# Substitutions in an antibody Fv against a STAS domain-containing protein

Target, a STAS domain-containing protein: MVKTSRKTQRLAIQDDMTIYNAPEQKTRLLTALSGCDELELDLSQISDMDTAGFQLLVLAKREAIRAGKALNVVEHSKAVTDLLDLYNMASYFGDPVVIPAREQENRRNKPAA

Starting Fv: VH: EVKLLESGPGLVAPSESLSITCTISGFSDTDDYDSWIRQPPGKGLEWLGVIDDDGDTTFNSLFKSRLSITRDNSKSQVFLEMDSLQTDDTAMYYCAKDFILDVMLYWGQGTSVTVSS VL: EIVMTQSPKFMSTSIGDRVNITCKATQNVFIFVTWYQQKPGQSPQALIFLGKNRNTGVPARFTGSGSGTDFTLTINNVKSEDLADYFCLQDLDYPLTFGSGTKLEIK

This is the structural model for those sequences.
Amino acid sequence: MVKTSRKTQRLAIQDDMTIYNAPEQKTRLLTALSGCDELELDLSQISDMDTAGFQLLVLAKREAIRAGKALNVVEHSKAVTDLLDLYNMASYFGDPVVIPAREQENRRNKPAA
Amino acid sequence: EVKLLESGPGLVAPSESLSITCTISGFSDTDDYDSWIRQPPGKGLEWLGVIDDDGDTTFNSLFKSRLSITRDNSKSQVFLEMDSLQTDDTAMYYCAKDFILDVMLYWGQGTSVTVSS
Amino acid sequence: EIVMTQSPKFMSTSIGDRVNITCKATQNVFIFVTWYQQKPGQSPQALIFLGKNRNTGVPARFTGSGSGTDFTLTINNVKSEDLADYFCLQDLDYPLTFGSGTKLEIK
Repeated sequence: MVKTSRKTQRLAIQDDMTIYNAPEQKTRLLTALSGCDELELDLSQISDMDTAGFQLLVLAKREAIRAGKALNVVEHSKAVTDLLDLYNMASYFGDPVVIPAREQENRRNKPAA
Repeated sequence: EVKLLESGPGLVAPSESLSITCTISGFSDTDDYDSWIRQPPGKGLEWLGVIDDDGDTTFNSLFKSRLSITRDNSKSQVFLEMDSLQTDDTAMYYCAKDFILDVMLYWGQGTSVTVSS
Repeated sequence: EIVMTQSPKFMSTSIGDRVNITCKATQNVFIFVTWYQQKPGQSPQALIFLGKNRNTGVPARFTGSGSGTDFTLTINNVKSEDLADYFCLQDLDYPLTFGSGTKLEIK
């Protein structure tokens, strides 16, 4: 008897997501997705993300949709938030993009110059 | 720079088989999607199928029983085979490629195939 | 199979005009629509992907909009080099399916 409970996996991406490392990051995302029913991405450590990195997230989300799986960004950095906001796609990934949180960080950490 | 070039037989008799080669020049073969599309004279575009980076194929069901797509990465070539051609298979045949999203961003110039006795 | 209904089939316009070409999907394709331009005697070239993102080298006068089932390609300030056939494609799910095309002619 096969269990019907959904398996959730969390993946933290430590490297940046750019055209420079796109093939390696694609393999990591799709391998993680293949091993679960729900994939939670922690992108909080990403300091640089370009269009190729964005396209990898889109690819992974599309593959999840095709497979009847879920993929959500559950943590993000400012770089990730800015790029998702640029494409107006934050809600598409189900991530907790909160503009006040990013604004709050800037206010609290901005040096008195 | 990624370039694709299709090479095919030009003229094929009815009930015979078609073989087209797509030769790809460029650098990375990893994470590659290679699609085939055709366009009958004066008509729209028809997606035939795709081979992914793992070598798995997916075909348009309208053609599925007649199609085969294979790849030889050592030669940077992708191959389309189609069986049992009829006159309505006359078309321009294209290969297309994308590295990340399978959006078909890079297209070959196409090769014309005429099915006539 | 997802059917893409494209309109109009033919459009005749003047240089400087604004043109809208629409595609409707038979089911939700989210943002997964690509627009192609095919100039006479040439292979298709990608203009817009993911509904609204211009491909490299595509002039800003080409814009894509819409999501879900209704998508529009807009050509602002039409130029003579825009004489072409235009096609939408849904790339959410296999089989990938194209709209029937729009022939744009310049008066």

The site is a mostly helical surface mixing hydrophobic side chains with charged ones. Initially, VH Asp53 formed a salt bridge with target Lys26, while VL Phe30, Ile31 and Phe32 lay against target Val58, Arg62, Met89 and Tyr92.

All structures and binding outcomes here were predicted, not measured. Numbering is sequential along each chain, and residues without a VH or VL label are the target's.

## Trial 1: VH L101N + VL L50A

Predicted affinity after VH L101N + VL L50A fell sharply. VH Leu101 had rested against Gln55, its backbone hydrogen bonding to Arg62, and VL Leu50 against Val58. The variant could not be placed reliably. Lost hydrophobic surface is a plausible cause, at either position or both.

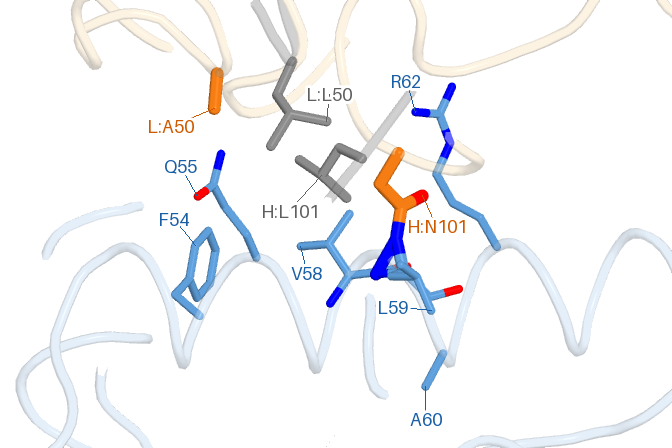
VH L101N + VL L50A near Gln55, Val58 and Arg62, with old side chains gray, new ones orange and target residues blue. In every panel, a dashed line is a polar contact in that particular model; the text follows the consensus of the predictions, so the two can differ.

## Trial 2: VH D31N + VL K52S + VL N53T

Incorporating these substitutions left predicted affinity about the same. VH position 31 made no lasting contact either way, and the two VL positions, in CDR-L2, merely traded glancing contacts around Tyr87 for others with Met89. The starting design was retained.

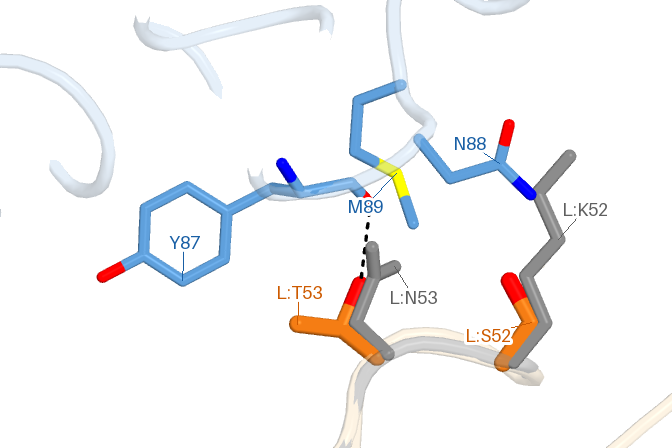
VL K52S + VL N53T with Tyr87, Asn88 and Met89.

## Trial 3: VH I100L + VH M104N + VL K52S

In this model, the substitutions improved binding, and all were carried forward. In CDR-H3, VH Ile100 had only brushed Gln55 and Leu59; in a shifted pose, VH Leu100 nestled against Leu30 and Glu63. Neither VH Asn104 nor VL Ser52 held a steady contact. Leucine's branching may fit better, although its contribution was not isolated.

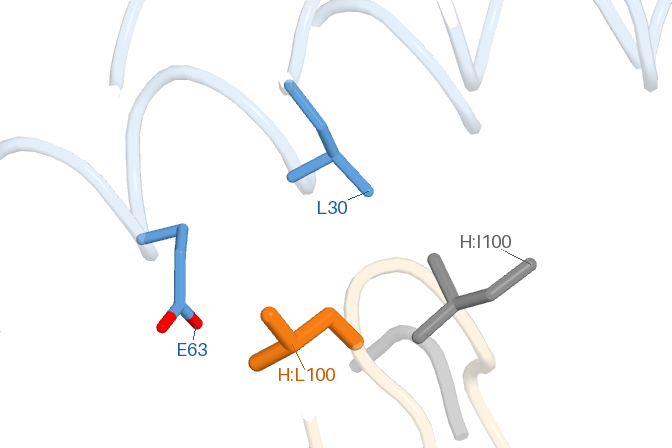
VH I100L with Leu30 and Glu63.

## Trial 4: VL F32L

According to the prediction, VL F32L bound far worse than the best design so far. The CDR-L1 phenylalanine had spanned Val58, Arg62 and Tyr92, whereas leucine rested on Met89 in a shifted pose. New salt bridges elsewhere did not compensate, suggesting that the broad, flat ring helped seat the Fv.

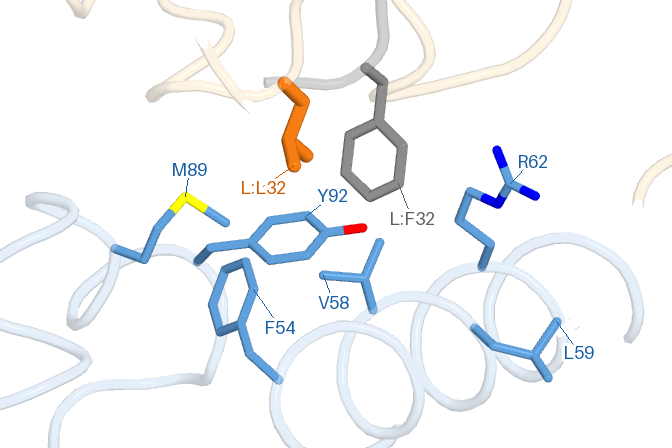
VL F32L with Val58, Arg62, Met89 and Tyr92.

## Trial 5: VH Y33F

Next to the best design so far, VH Y33F was predicted to bind much worse. The CDR-H1 tyrosine had hydrogen bonded to Glu63. Without its hydroxyl, the ring lay against Arg66 and the pose moved, so that bond probably helped orient the binder.

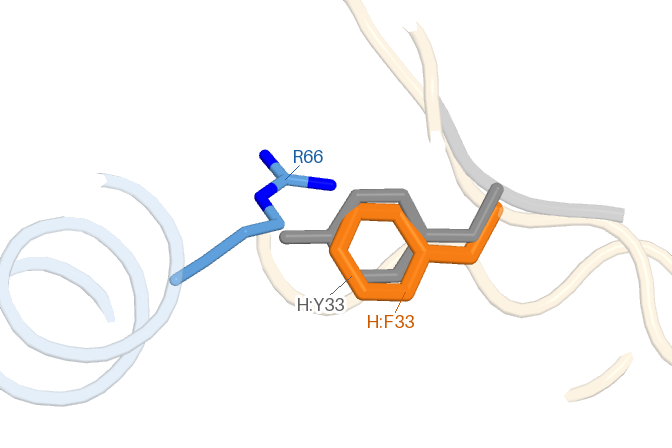
VH Y33F with Arg66.

## Trial 6: VH V103T + VL F32Y

With VH V103T + VL F32Y, the binder was expected to bind far less tightly, and no dependable pose emerged. VH Val103 had grazed Leu59, and VL Phe32 had covered Val58, Arg62 and Tyr92. Each substitution introduced a hydroxyl near nonpolar surface, and either might have been costly.

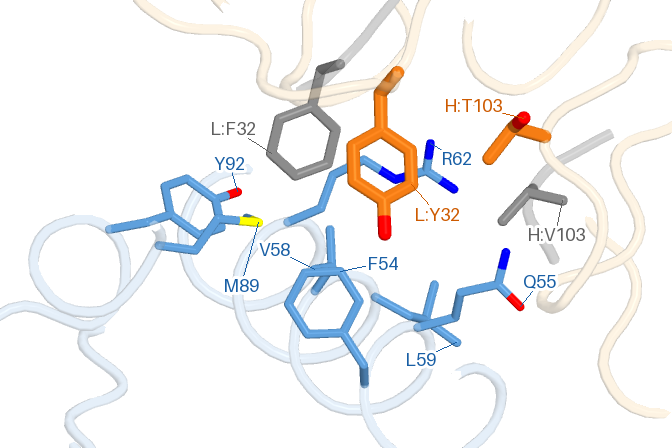
VH V103T + VL F32Y with Val58, Leu59, Arg62 and Tyr92.

## Trial 7: VH V103P

Predicted affinity after VH V103P rose, and the substitution was kept. Proline packed against Leu59, which valine had only skimmed, and VH Asp98 gained a salt bridge with Arg66. The nonpolar ring restricts the backbone and may have steadied CDR-H3.

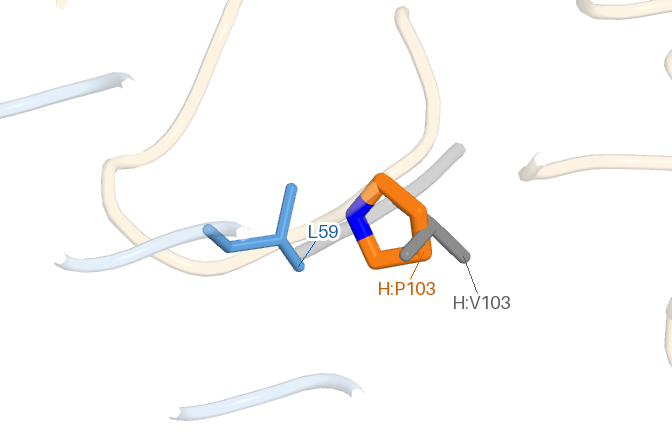
VH V103P with Leu59.

## Trial 8: VL L50F + VL D91N + VL L92I

Incorporating these substitutions greatly reduced predicted affinity. VL Asp91, in CDR-L3, had formed a salt bridge with Arg62 and backbone hydrogen bonds to Arg62 and Arg66; neutral asparagine scarcely reached Arg62. VL Phe50 extended beyond Gln55 to Phe54 and Tyr87, while VL Ile92 kept the contact with Tyr92. The pose shifted, and VH Leu101 lost Leu30 and Ala60. Lost charge, added bulk or both could explain this.

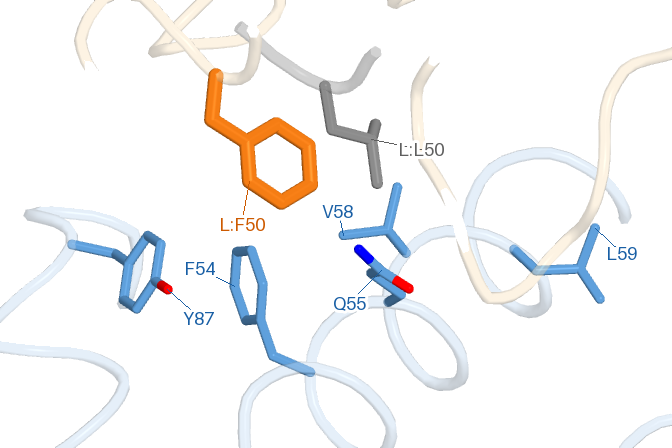
VL L50F with Phe54, Gln55 and Tyr87.

## Trial 9: VL L50H

In this model, VL L50H left the Fv much worse at binding. Leucine had sat against Gln55; histidine made only a faint contact with Val58. As the pose shifted, VH Leu101 lost Leu30, Leu56 and Leu59. A rigid, polar ring here apparently disturbed packing elsewhere.

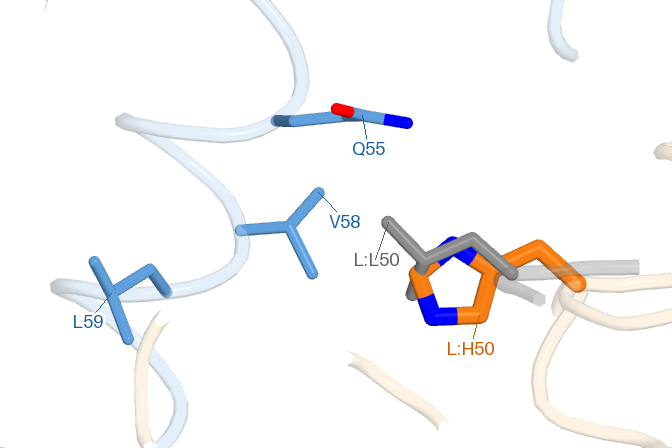
VL L50H with Gln55, Val58 and Leu59.

## Trial 10: VH L101V + VL F49K + VL L50Y

According to the prediction, this variant bound far worse, with no trustworthy pose. VH Leu101 had nestled among Lys26, Leu30, Leu56, Leu59 and Ala60, where valine would have less reach. VL Leu50 and, lightly, framework VL Phe49 had touched Gln55. The individual effects could not be separated.

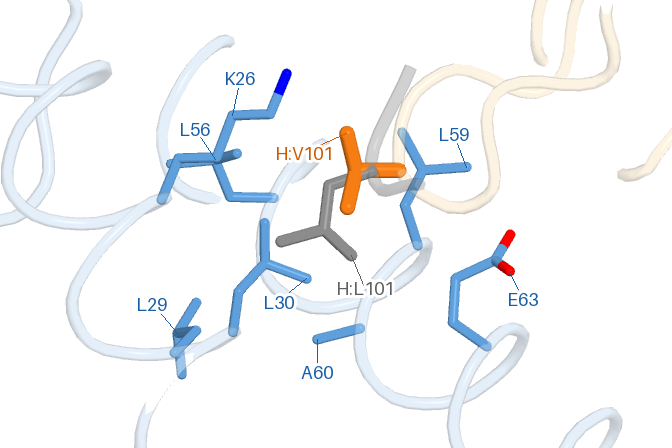
VH L101V with Lys26, Leu30, Leu56, Leu59 and Ala60.

## Trial 11: VH L101T

Next to the best design so far, VH L101T was predicted to bind much more weakly. Threonine touched and hydrogen bonded to Lys26 but lost Leu30, Leu56, Leu59 and Ala60. A short, polar side chain apparently could not fill this hydrophobic pocket.

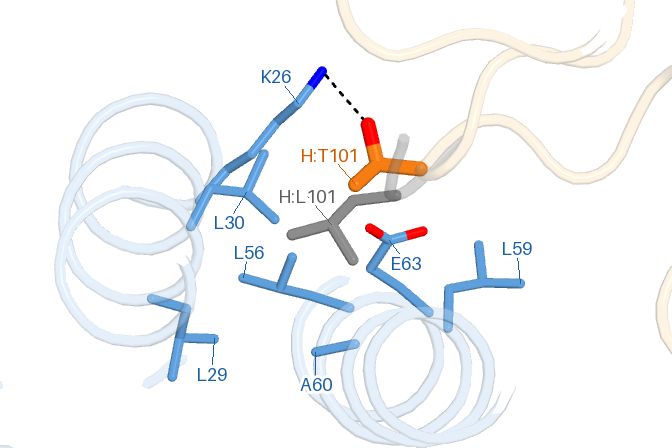
VH L101T with Lys26, Leu30, Leu56, Leu59 and Ala60.

## Trial 12: VH D98E + VL N53T

With VH D98E + VL N53T, the binder was expected to bind more tightly, and both were carried forward. VH Asp98 had paired with Arg66; the longer glutamate also reached Arg62. VL Thr53 preserved asparagine's hydrogen bond to Gln55, and VH Tyr33 gained packing against Glu63. The added salt bridge is a likely explanation, though VH D98E was never tested alone.

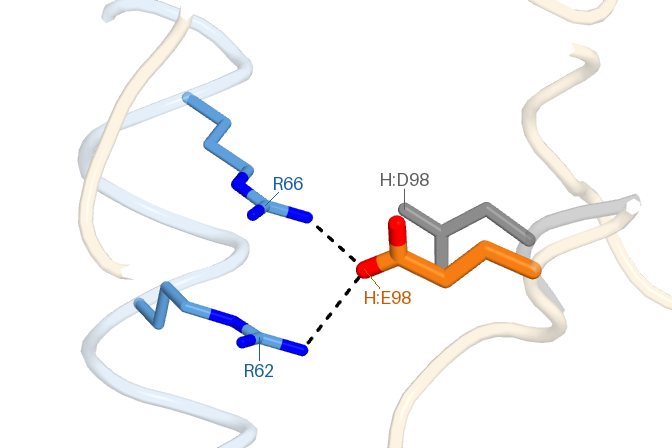
VH D98E with Arg62 and Arg66.

## Trial 13: VH Y33F

Predicted affinity after VH Y33F, now on the updated design, fell, though less steeply than in trial 5. Tyrosine had both packed against and hydrogen bonded to Glu63, which phenylalanine hardly touched. Again the hydroxyl seemed to matter.

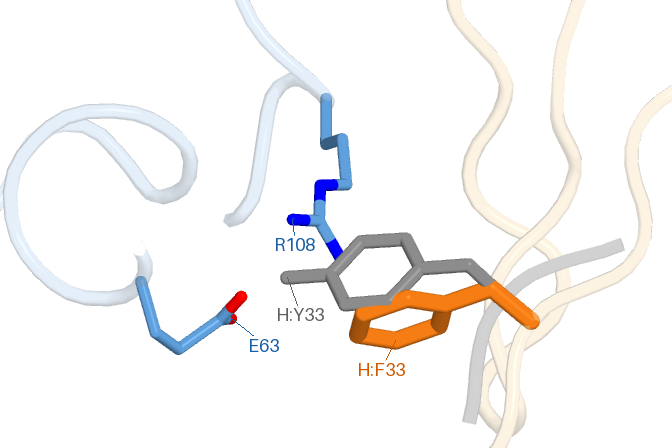
VH Y33F with Glu63 and Arg108.

## Trial 14: VL F30N

Incorporating VL F30N lowered predicted affinity substantially. Phenylalanine had lain against Met89 and Tyr92. In a different pose, asparagine touched Ile65 and Tyr92 and hydrogen bonded to the latter, which apparently could not replace the ring's hydrophobic packing.

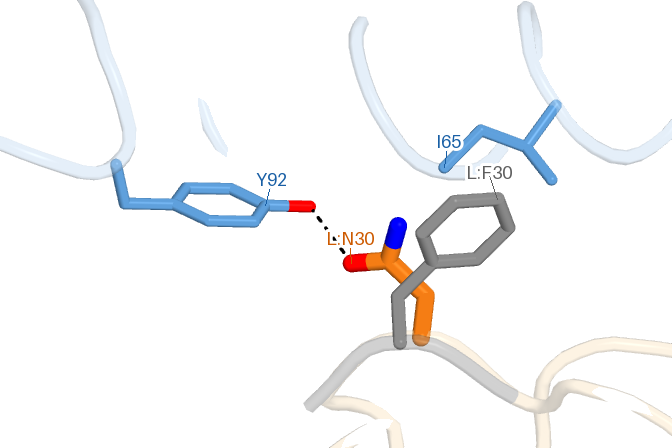
VL F30N with Ile65 and Tyr92.

## Trial 15: VH L101I + VL F30I + VL L50F

In this model, the substitutions left the Fv far worse at binding. VH Ile101 retained only Lys26 from leucine's pocket. VL Ile30 kept Met89 and Tyr92, while VL Phe50 spread from Gln55 onto Val58 and Leu59. The pose shifted, and VH Pro103 lost Leu59. Isoleucine's branching or crowding by VL Phe50 may have contributed.

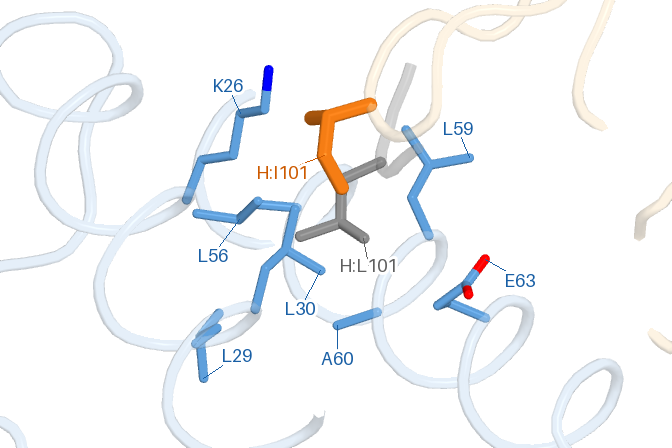
VH L101I with Lys26, Leu29, Leu30, Leu56, Leu59 and Ala60.

## The final design

The best design overall came from trial 12 and was predicted to bind far better than the start, with a confidently modelled interface. It carried VH D98E + I100L + V103P + M104N and VL K52S + N53T.

Final Fv: VH: EVKLLESGPGLVAPSESLSITCTISGFSDTDDYDSWIRQPPGKGLEWLGVIDDDGDTTFNSLFKSRLSITRDNSKSQVFLEMDSLQTDDTAMYYCAKEFLLDPNLYWGQGTSVTVSS VL: EIVMTQSPKFMSTSIGDRVNITCKATQNVFIFVTWYQQKPGQSPQALIFLGSTRNTGVPARFTGSGSGTDFTLTINNVKSEDLADYFCLQDLDYPLTFGSGTKLEIK

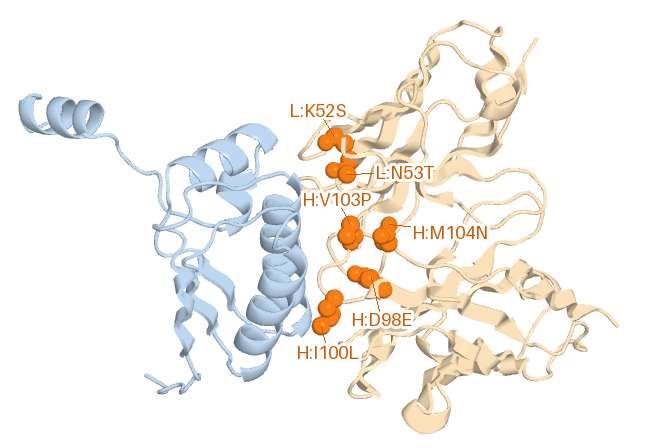
The final complex, with the target pale blue, the binder pale orange and side chains that differ from the start as orange spheres.

## What this target wants

The predictions favor a hydrophobic CDR-H3, with VH Leu101 in the pocket lined by Leu29, Leu30, Leu56, Leu59 and Ala60, VH Leu100 against Leu30, and VH Pro103 on Leu59. They also favor VL Phe30 and Phe32 over Met89 and Tyr92, and VL Leu50 beside Gln55. Among polar contacts, they favor acidic VH Glu98 and VL Asp91 facing the Arg62 and Arg66 patch, and the VH Tyr33 hydroxyl at Glu63.

They disfavor shrinking the VL phenylalanines, removing that hydroxyl, placing a ring at VL position 50, or putting polar or beta-branched residues at VH position 101, though some of this evidence came from combined substitutions. New hydrogen bonds did not make up for lost hydrophobic packing.